# Side-chain requirements for a minibinder against a bacterial transcriptional repressor

The site on this bacterial transcriptional repressor poses a problem of mixed chemistry. Aromatic and aliphatic side chains lie among charged groups and exposed loop backbone, so a binder must cover nonpolar surface while compensating the polar groups it removes from water. The binder examined here has 74 residues. Because the structures are modelled rather than measured, every effect on binding is likewise a prediction.

Target sequence: MDNLQEKNYRKSKQRQKILGILKSTKSHPTASWIYDKLKPGFPSLSLGNVYRNLSILVEQGCIQELKFGSTFDRYDGNVNPHYHFICESCGAIKDIEIEHNDELNRKVEAATNYRVKNHRLEFFGCCDECMN

Starting binder sequence: SRAARRRRNPGHIMKWLREVQRLLDINPDDKKVKKHLAKELSRILEEIRRRDLPPADRRRALDMLKELAIRAAQ

Modelled complex:
């Protein structure tokens, strides 16, 4: 009983730290980056634990998983609608600082008989560091 | 254009493969990690297929991918 309660407390503490990192950054880290960052403070942390906690946080809607196909899966603590740029050369993922364009939803509705709830946009290309 | 194709380089794919290798080295017996890495290797294969890599670079990337896929499947 006491051993099980302490184990559950440590797992919850690990998950809260992962969430805190993701809410505090715009860098879109990988699971391995999170593991490397947290391992010194949690010597019993495994990468498997990191993946498990990330899966839980995604299922809870607290974070989102970015699966853009040109890099490791990344994680984003900003679950509000916004757009991403993906560098096809280095795999960098950047937030795009333009307003979410809900008029695209209206344009699709005007062209169809569908009711549009959401849309996603990803932009692919070459970032400033890779343009030589 | 030809200029755009010449600027394509394998560095990102090789960096991605080396990170998979590092994570397998650290976690040689963790089946959950290996399952995630197998998914990453599938995505790397798709990227290799999409890119117009020089033949030697493509062969090197595919050789490394094959070796890592065998390790991830164990």

Each variant is compared with its parent, the best design up to that point. Residues belong to the binder unless marked as the target's.

## The helix 2 and helix 3 face and its flanking loops

L23F+E47A alters both helices. In helix 2, L23 rests against target S32, L47 and F72, while in helix 3, E47 meets target S70. If the pair is introduced, the predicted verdict is severe impairment. No reliable bound arrangement emerges. A phenyl ring may be too bulky for the leucine site, although the loss of E47 could also contribute.

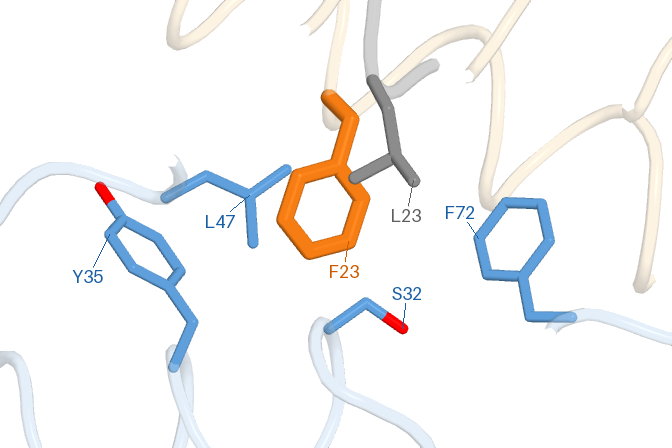
L23F is shown near target S32, Y35, L47 and F72, with the old side chain gray, the new one orange and target residues blue. Each close-up shows one of several predicted models, with close polar atoms joined by dashes; the text follows the consensus of the predictions, so the two can differ.

W16F+E47G changes the tryptophan lying across target loop residues S70, T71 and F72, along with the glutamate beside target S70. This variant is predicted to bind worse, and its placement is uncertain. Phenylalanine offers less surface than tryptophan and glycine tends to loosen helices, so either could be responsible.

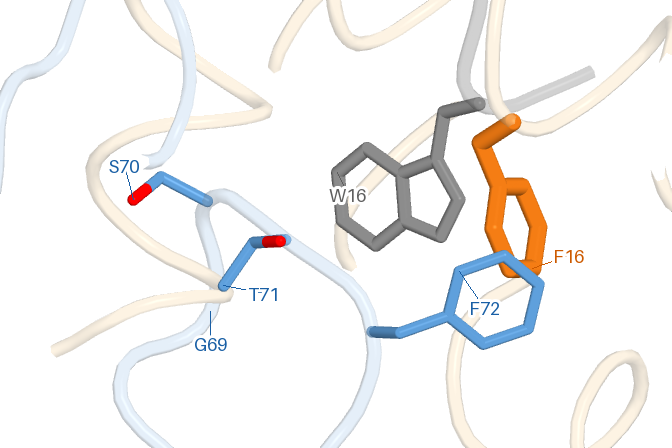
W16F is overlaid on the parent's pose beside target G69, S70, T71 and F72.

H36E replaces a helix 3 histidine that leans on target Y51. Its computed affinity, set against the parent, comes out far behind, and no convincing complex forms. The likely cost is exchanging a ring suited to tyrosine for a carboxylate that prefers water.

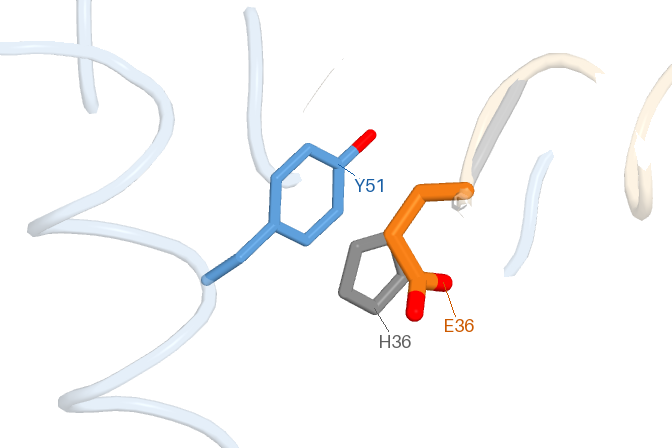
H36E is overlaid on the parent's pose beside target Y51.

D30P+R51W concerns two loop residues: D30 grazes target G48, and R51 hydrogen-bonds to the backbone of target E88. Applied to this parent, the pair yields a looser binder in the prediction. Its geometry is unresolved, leaving proline's rigidity and tryptophan's bulk as possible causes.

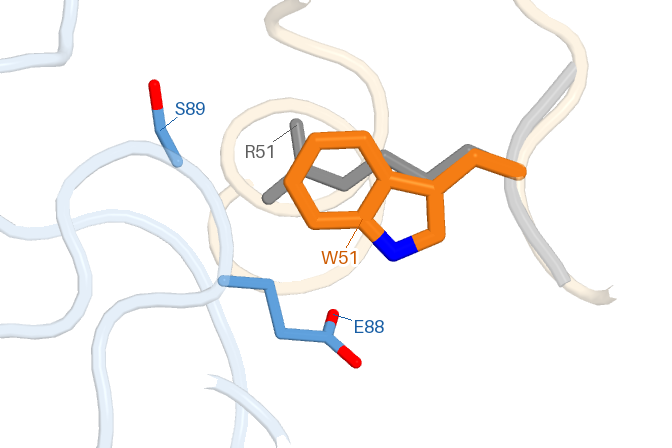
R51W is overlaid on the parent's pose near target E88 and S89.

## Helix 1 and the polar side of helix 2

R7L places leucine at a helix 1 position with no persistent target contact. The variant's predicted affinity is roughly maintained, and the parent is kept. The binder sits differently, but L7 also finds no lasting partner, suggesting that nonpolar surface here offers little.

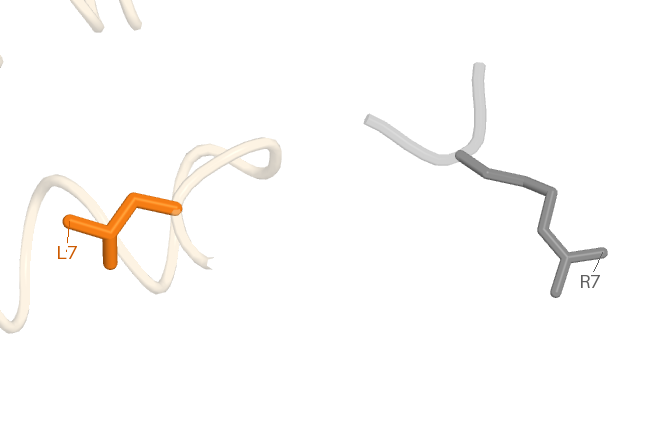
R7L is shown with the parent laid onto the new pose and no target residue close enough to draw.

R22P+E47K removes the helix 2 salt bridge to target D36 and reverses the charge beside target S70. The modelled affinity conferred by the pair trails the parent's by a wide margin. No dependable pose is found. Proline probably distorts the helix as well as removing its ion pair, though lysine's effect is not separated.

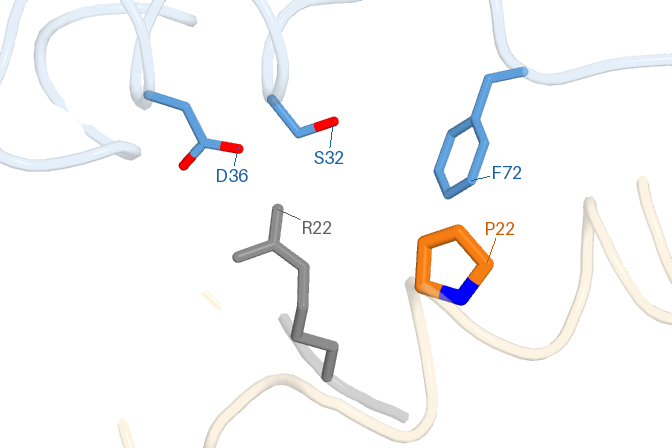
R22P is overlaid on the parent's pose near target S32, D36 and F72.

R7E+H12R changes the unengaged R7 together with H12, a helix 2 residue that touches target C90 and hydrogen-bonds to the backbone of target S70 and C90. If both are introduced, the predicted verdict is improvement, and this variant becomes the parent. E7 brushes target E88 and S89, while R12 stays against target C90 without the hydrogen bonds.

Elsewhere, K39 gains a salt bridge to target D73, E40 bonds to the backbone of target F72, and R43 settles against target T71. L23 loses contact with target F72, and R51 its bond to target E88. Closer engagement of helix 3 may explain the gain, which cannot be assigned to either substitution alone.

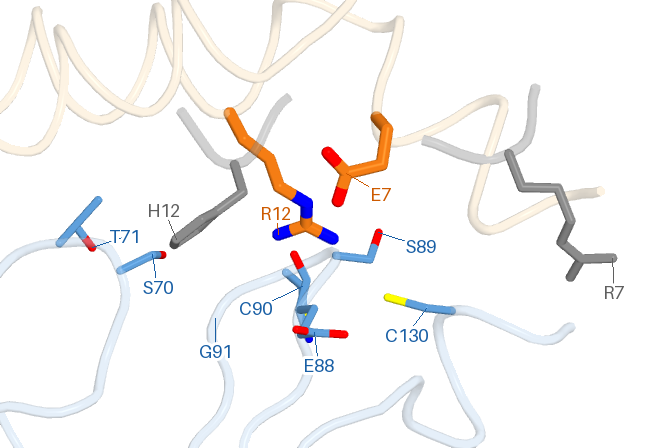
R7E+H12R is shown with target S70, T71, E88, S89, C90, G91 and C130.

In A3W+D30Q, the original helix 1 alanine shares a backbone hydrogen bond with target C130, and D30 lightly contacts target S46 and G48. The variant is expected to bind far worse. The pose shifts, and neither new residue holds a contact. Tryptophan may obstruct the close backbone approach, or glutamine may alter the binder's loop.

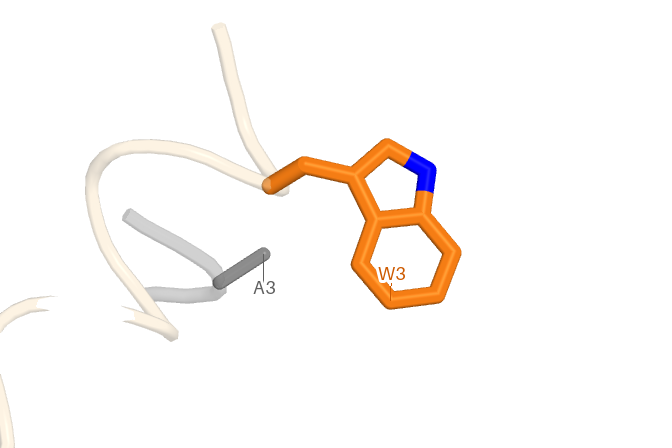
A3W is shown with the parent laid onto the new pose and no target residue within drawing range.

R22K keeps the positive charge of the residue paired with target D36. Its predicted affinity, set against the parent, comes out far behind, with no well-defined binding mode. Charge alone thus appears insufficient: the site probably needs arginine's reach and its planar array of hydrogen-bond donors.

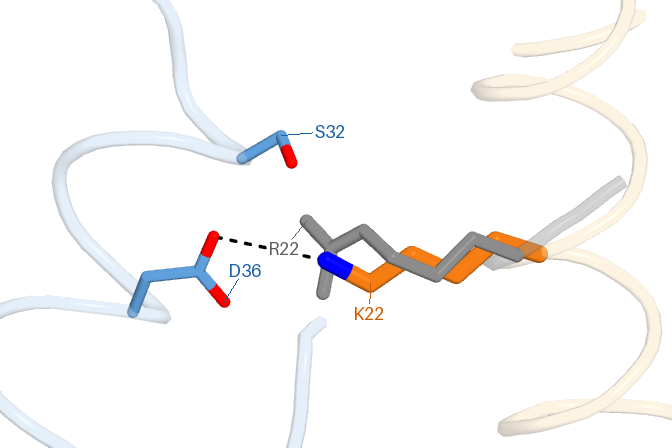
R22K is shown beside target S32 and D36.

## The surface around target Y35 and L47

L23Y+E47G replaces the leucine now touching target S32 and L47, and the glutamate touching target S70. Applied together, these substitutions yield a much weaker predicted binder that cannot be placed reliably. Both aromatic replacements of L23 fare badly, consistent with limited room, but each is accompanied by a change at E47.

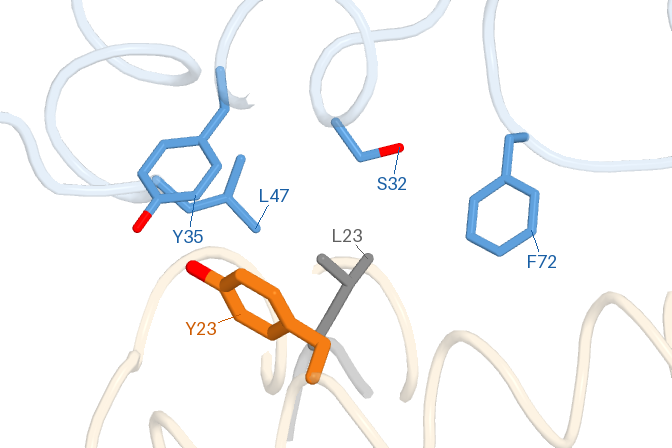
L23Y is overlaid on the parent's pose near target S32, Y35, L47 and F72.

I26F+E40L again involves both helices. I26 skims target Y35, while E40 lies against target F72 and bonds to its backbone, close to the like charge of target D73. The variant's computed affinity decreases sharply. The binder adopts another pose in which neither new side chain is steadily engaged. Leucine's inability to hydrogen-bond through its side chain, or added bulk at position 26, may outweigh any relief of repulsion.

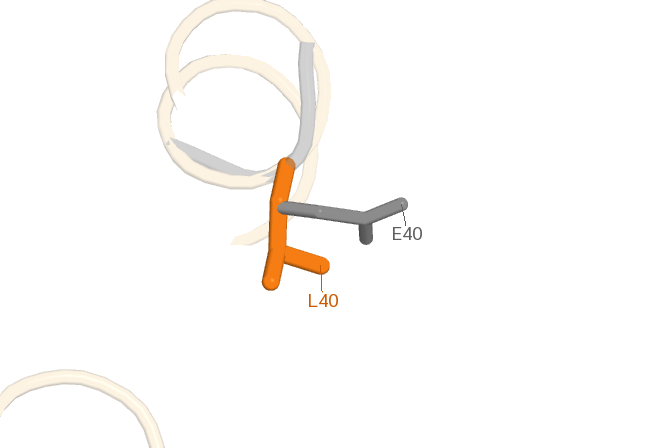
E40L is shown with the parent laid onto the new pose and no target residue near enough to appear.

N27S shortens a loop residue in marginal contact with target L47. The predicted affinity it confers exceeds that of the parent, and the substitution is carried forward. Serine makes the same glancing contact, so the contacts do not explain the improvement.

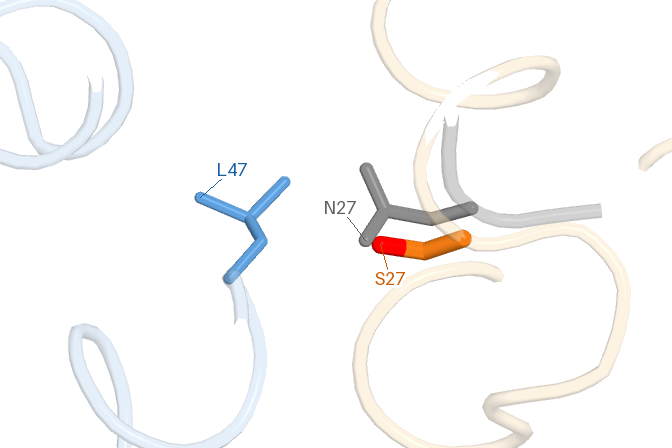
N27S is shown beside target L47.

V33L enlarges a helix 3 residue seated against target L47 and Y51. If it is introduced, binding is expected to be greatly impaired. Leucine keeps target L47 but loses target Y51. D30 and K32 gain contacts with target G48, while R2 and R6 lose theirs with target N132 and C130, respectively. Valine's compact shape may set a spacing on which distant contacts depend.

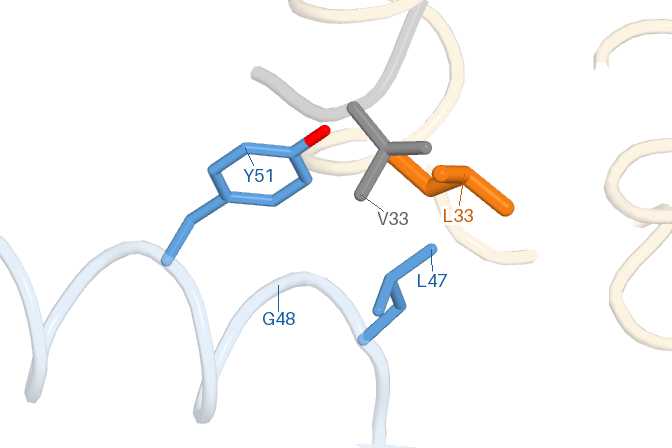
V33L is shown with target L47, G48 and Y51.

## The target loops around S89 and F72

R51H changes a loop arginine that now only grazes target S89. The variant is predicted to bind about as well, and is not retained. Histidine has no stable partner, E40 gains a hydrogen bond to target T71, and helix 1 loses contacts with target C130 and N132. These shifts may offset one another.

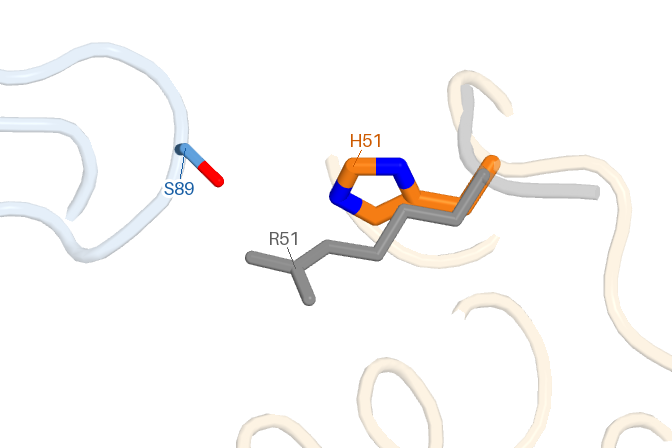
R51H is shown near target S89.

E40R reverses the charge of the residue that contacts target F72 beside acidic target D73. Its modelled affinity, set against the parent, comes out behind. Arginine nevertheless forms a salt bridge with target D73, touches target T71 and F72, and bonds to the backbone of target T71. E47 meanwhile loses target S70, suggesting that accommodating the long side chain costs more than the ion pair returns.

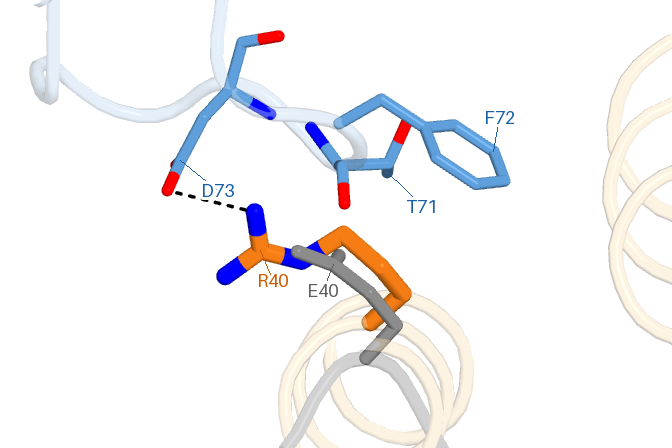
E40R is shown with target T71, F72 and D73.

E40S+E47K replaces that same glutamate and the one against target S70. Applied to the parent, the pair yields a tighter predicted binder, which becomes the new parent. S40 bonds to the backbone of target T71 and still touches target F72. K47 lies against target T71, and K32 gains contacts with target Y51 and R52. Serine plausibly relieves repulsion from target D73 without crowding the loop, although lysine may share the credit.

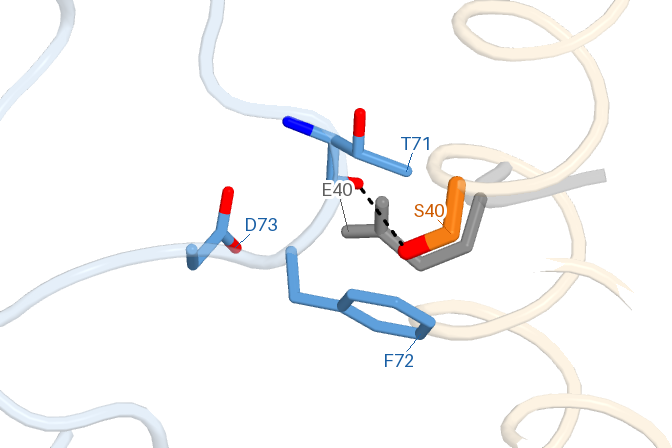
E40S is shown with target T71, F72 and D73.

R6Q+S40E changes the helix 1 arginine resting on target C130 and the serine beside target T71 and F72. The variant's predicted affinity decreases. Q6 makes no lasting contact, while E40 bonds to the backbone of target F72 and D73 but again brings like charges together. This fits a preference for serine, though the lost R6 contact may also matter.

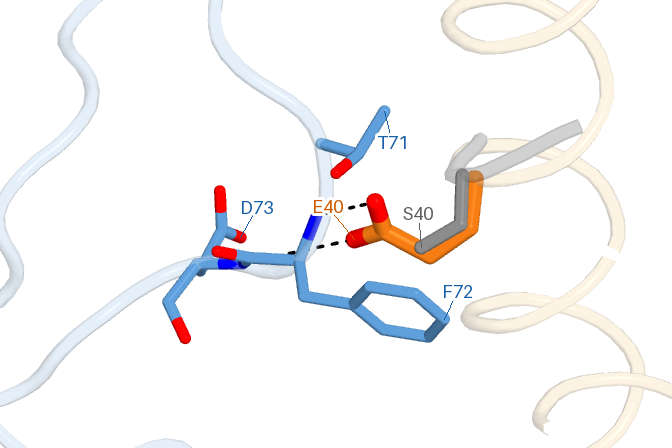
S40E is shown with target T71, F72 and D73.

W16S+E19Y alters neighbouring turns of helix 2. W16 covers target T71 and F72, while E19 hydrogen-bonds to target S32 and touches target F72, near acidic target D36. The computed affinity conferred by the pair falls far short of the parent's. Y19 preserves the hydrogen bond and the ring contact, but S16 scarcely reaches the loop. S40 and K47 adjust around target T71, and R2 loses target C130. Loss of the broad indole surface is the likeliest cause, although it is not isolated.

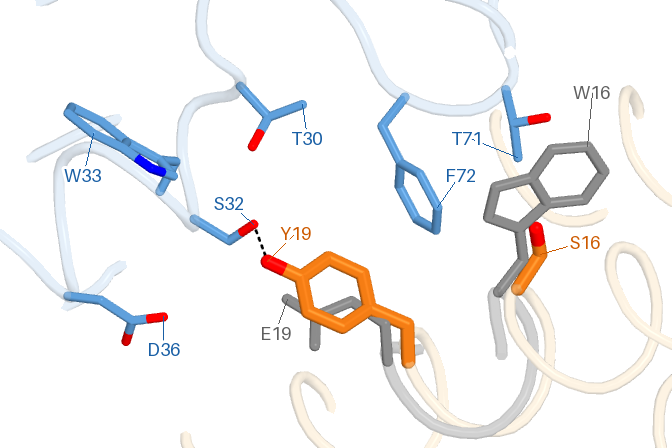
W16S+E19Y is shown with target T30, S32, W33, D36, T71 and F72.

## The assembled interface

The best design carries R7E+H12R+N27S+E40S+E47K. It is predicted to bind far better than the starting binder, and its interface is modelled with confidence.

Final binder sequence: SRAARRERNPGRIMKWLREVQRLLDISPDDKKVKKHLAKSLSRILEKIRRRDLPPADRRRALDMLKELAIRAAQ

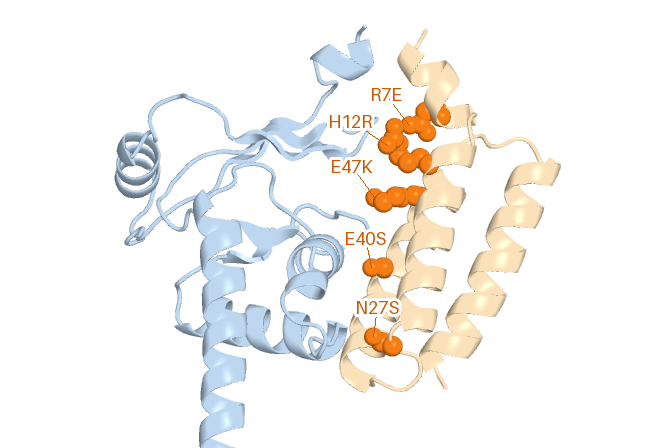
The final complex is shown with the target pale blue, the binder pale orange and side chains that differ from the start as orange spheres.

The predictions favor a binder that encloses target T71 and F72 between helices 2 and 3. Helix 2 supplies a broad aromatic surface at W16, supported by E19 and V20. Helix 3 appears best served by a small, neutral, polar residue at position 40, with K39 and R43 pairing with target D73, and I44 and K47 lying against target T71. Single substitutions support arginine at position 22 opposite target D36, compact valine at 33 against target L47 and Y51, histidine at 36 against target Y51, and serine at loop position 27. At the edge, R12 meets target C90, and R2 and R6 meet target C130.

The predictions disfavor lysine at binder position 22, leucine at 33, glutamate at 36 and arginine at 40. Less directly, paired substitutions argue against aromatic residues at 23, smaller residues at 16, and proline or glycine within the contacting helices. In these models, a side chain needs the size and shape that its site allows as well as a suitable charge or polarity.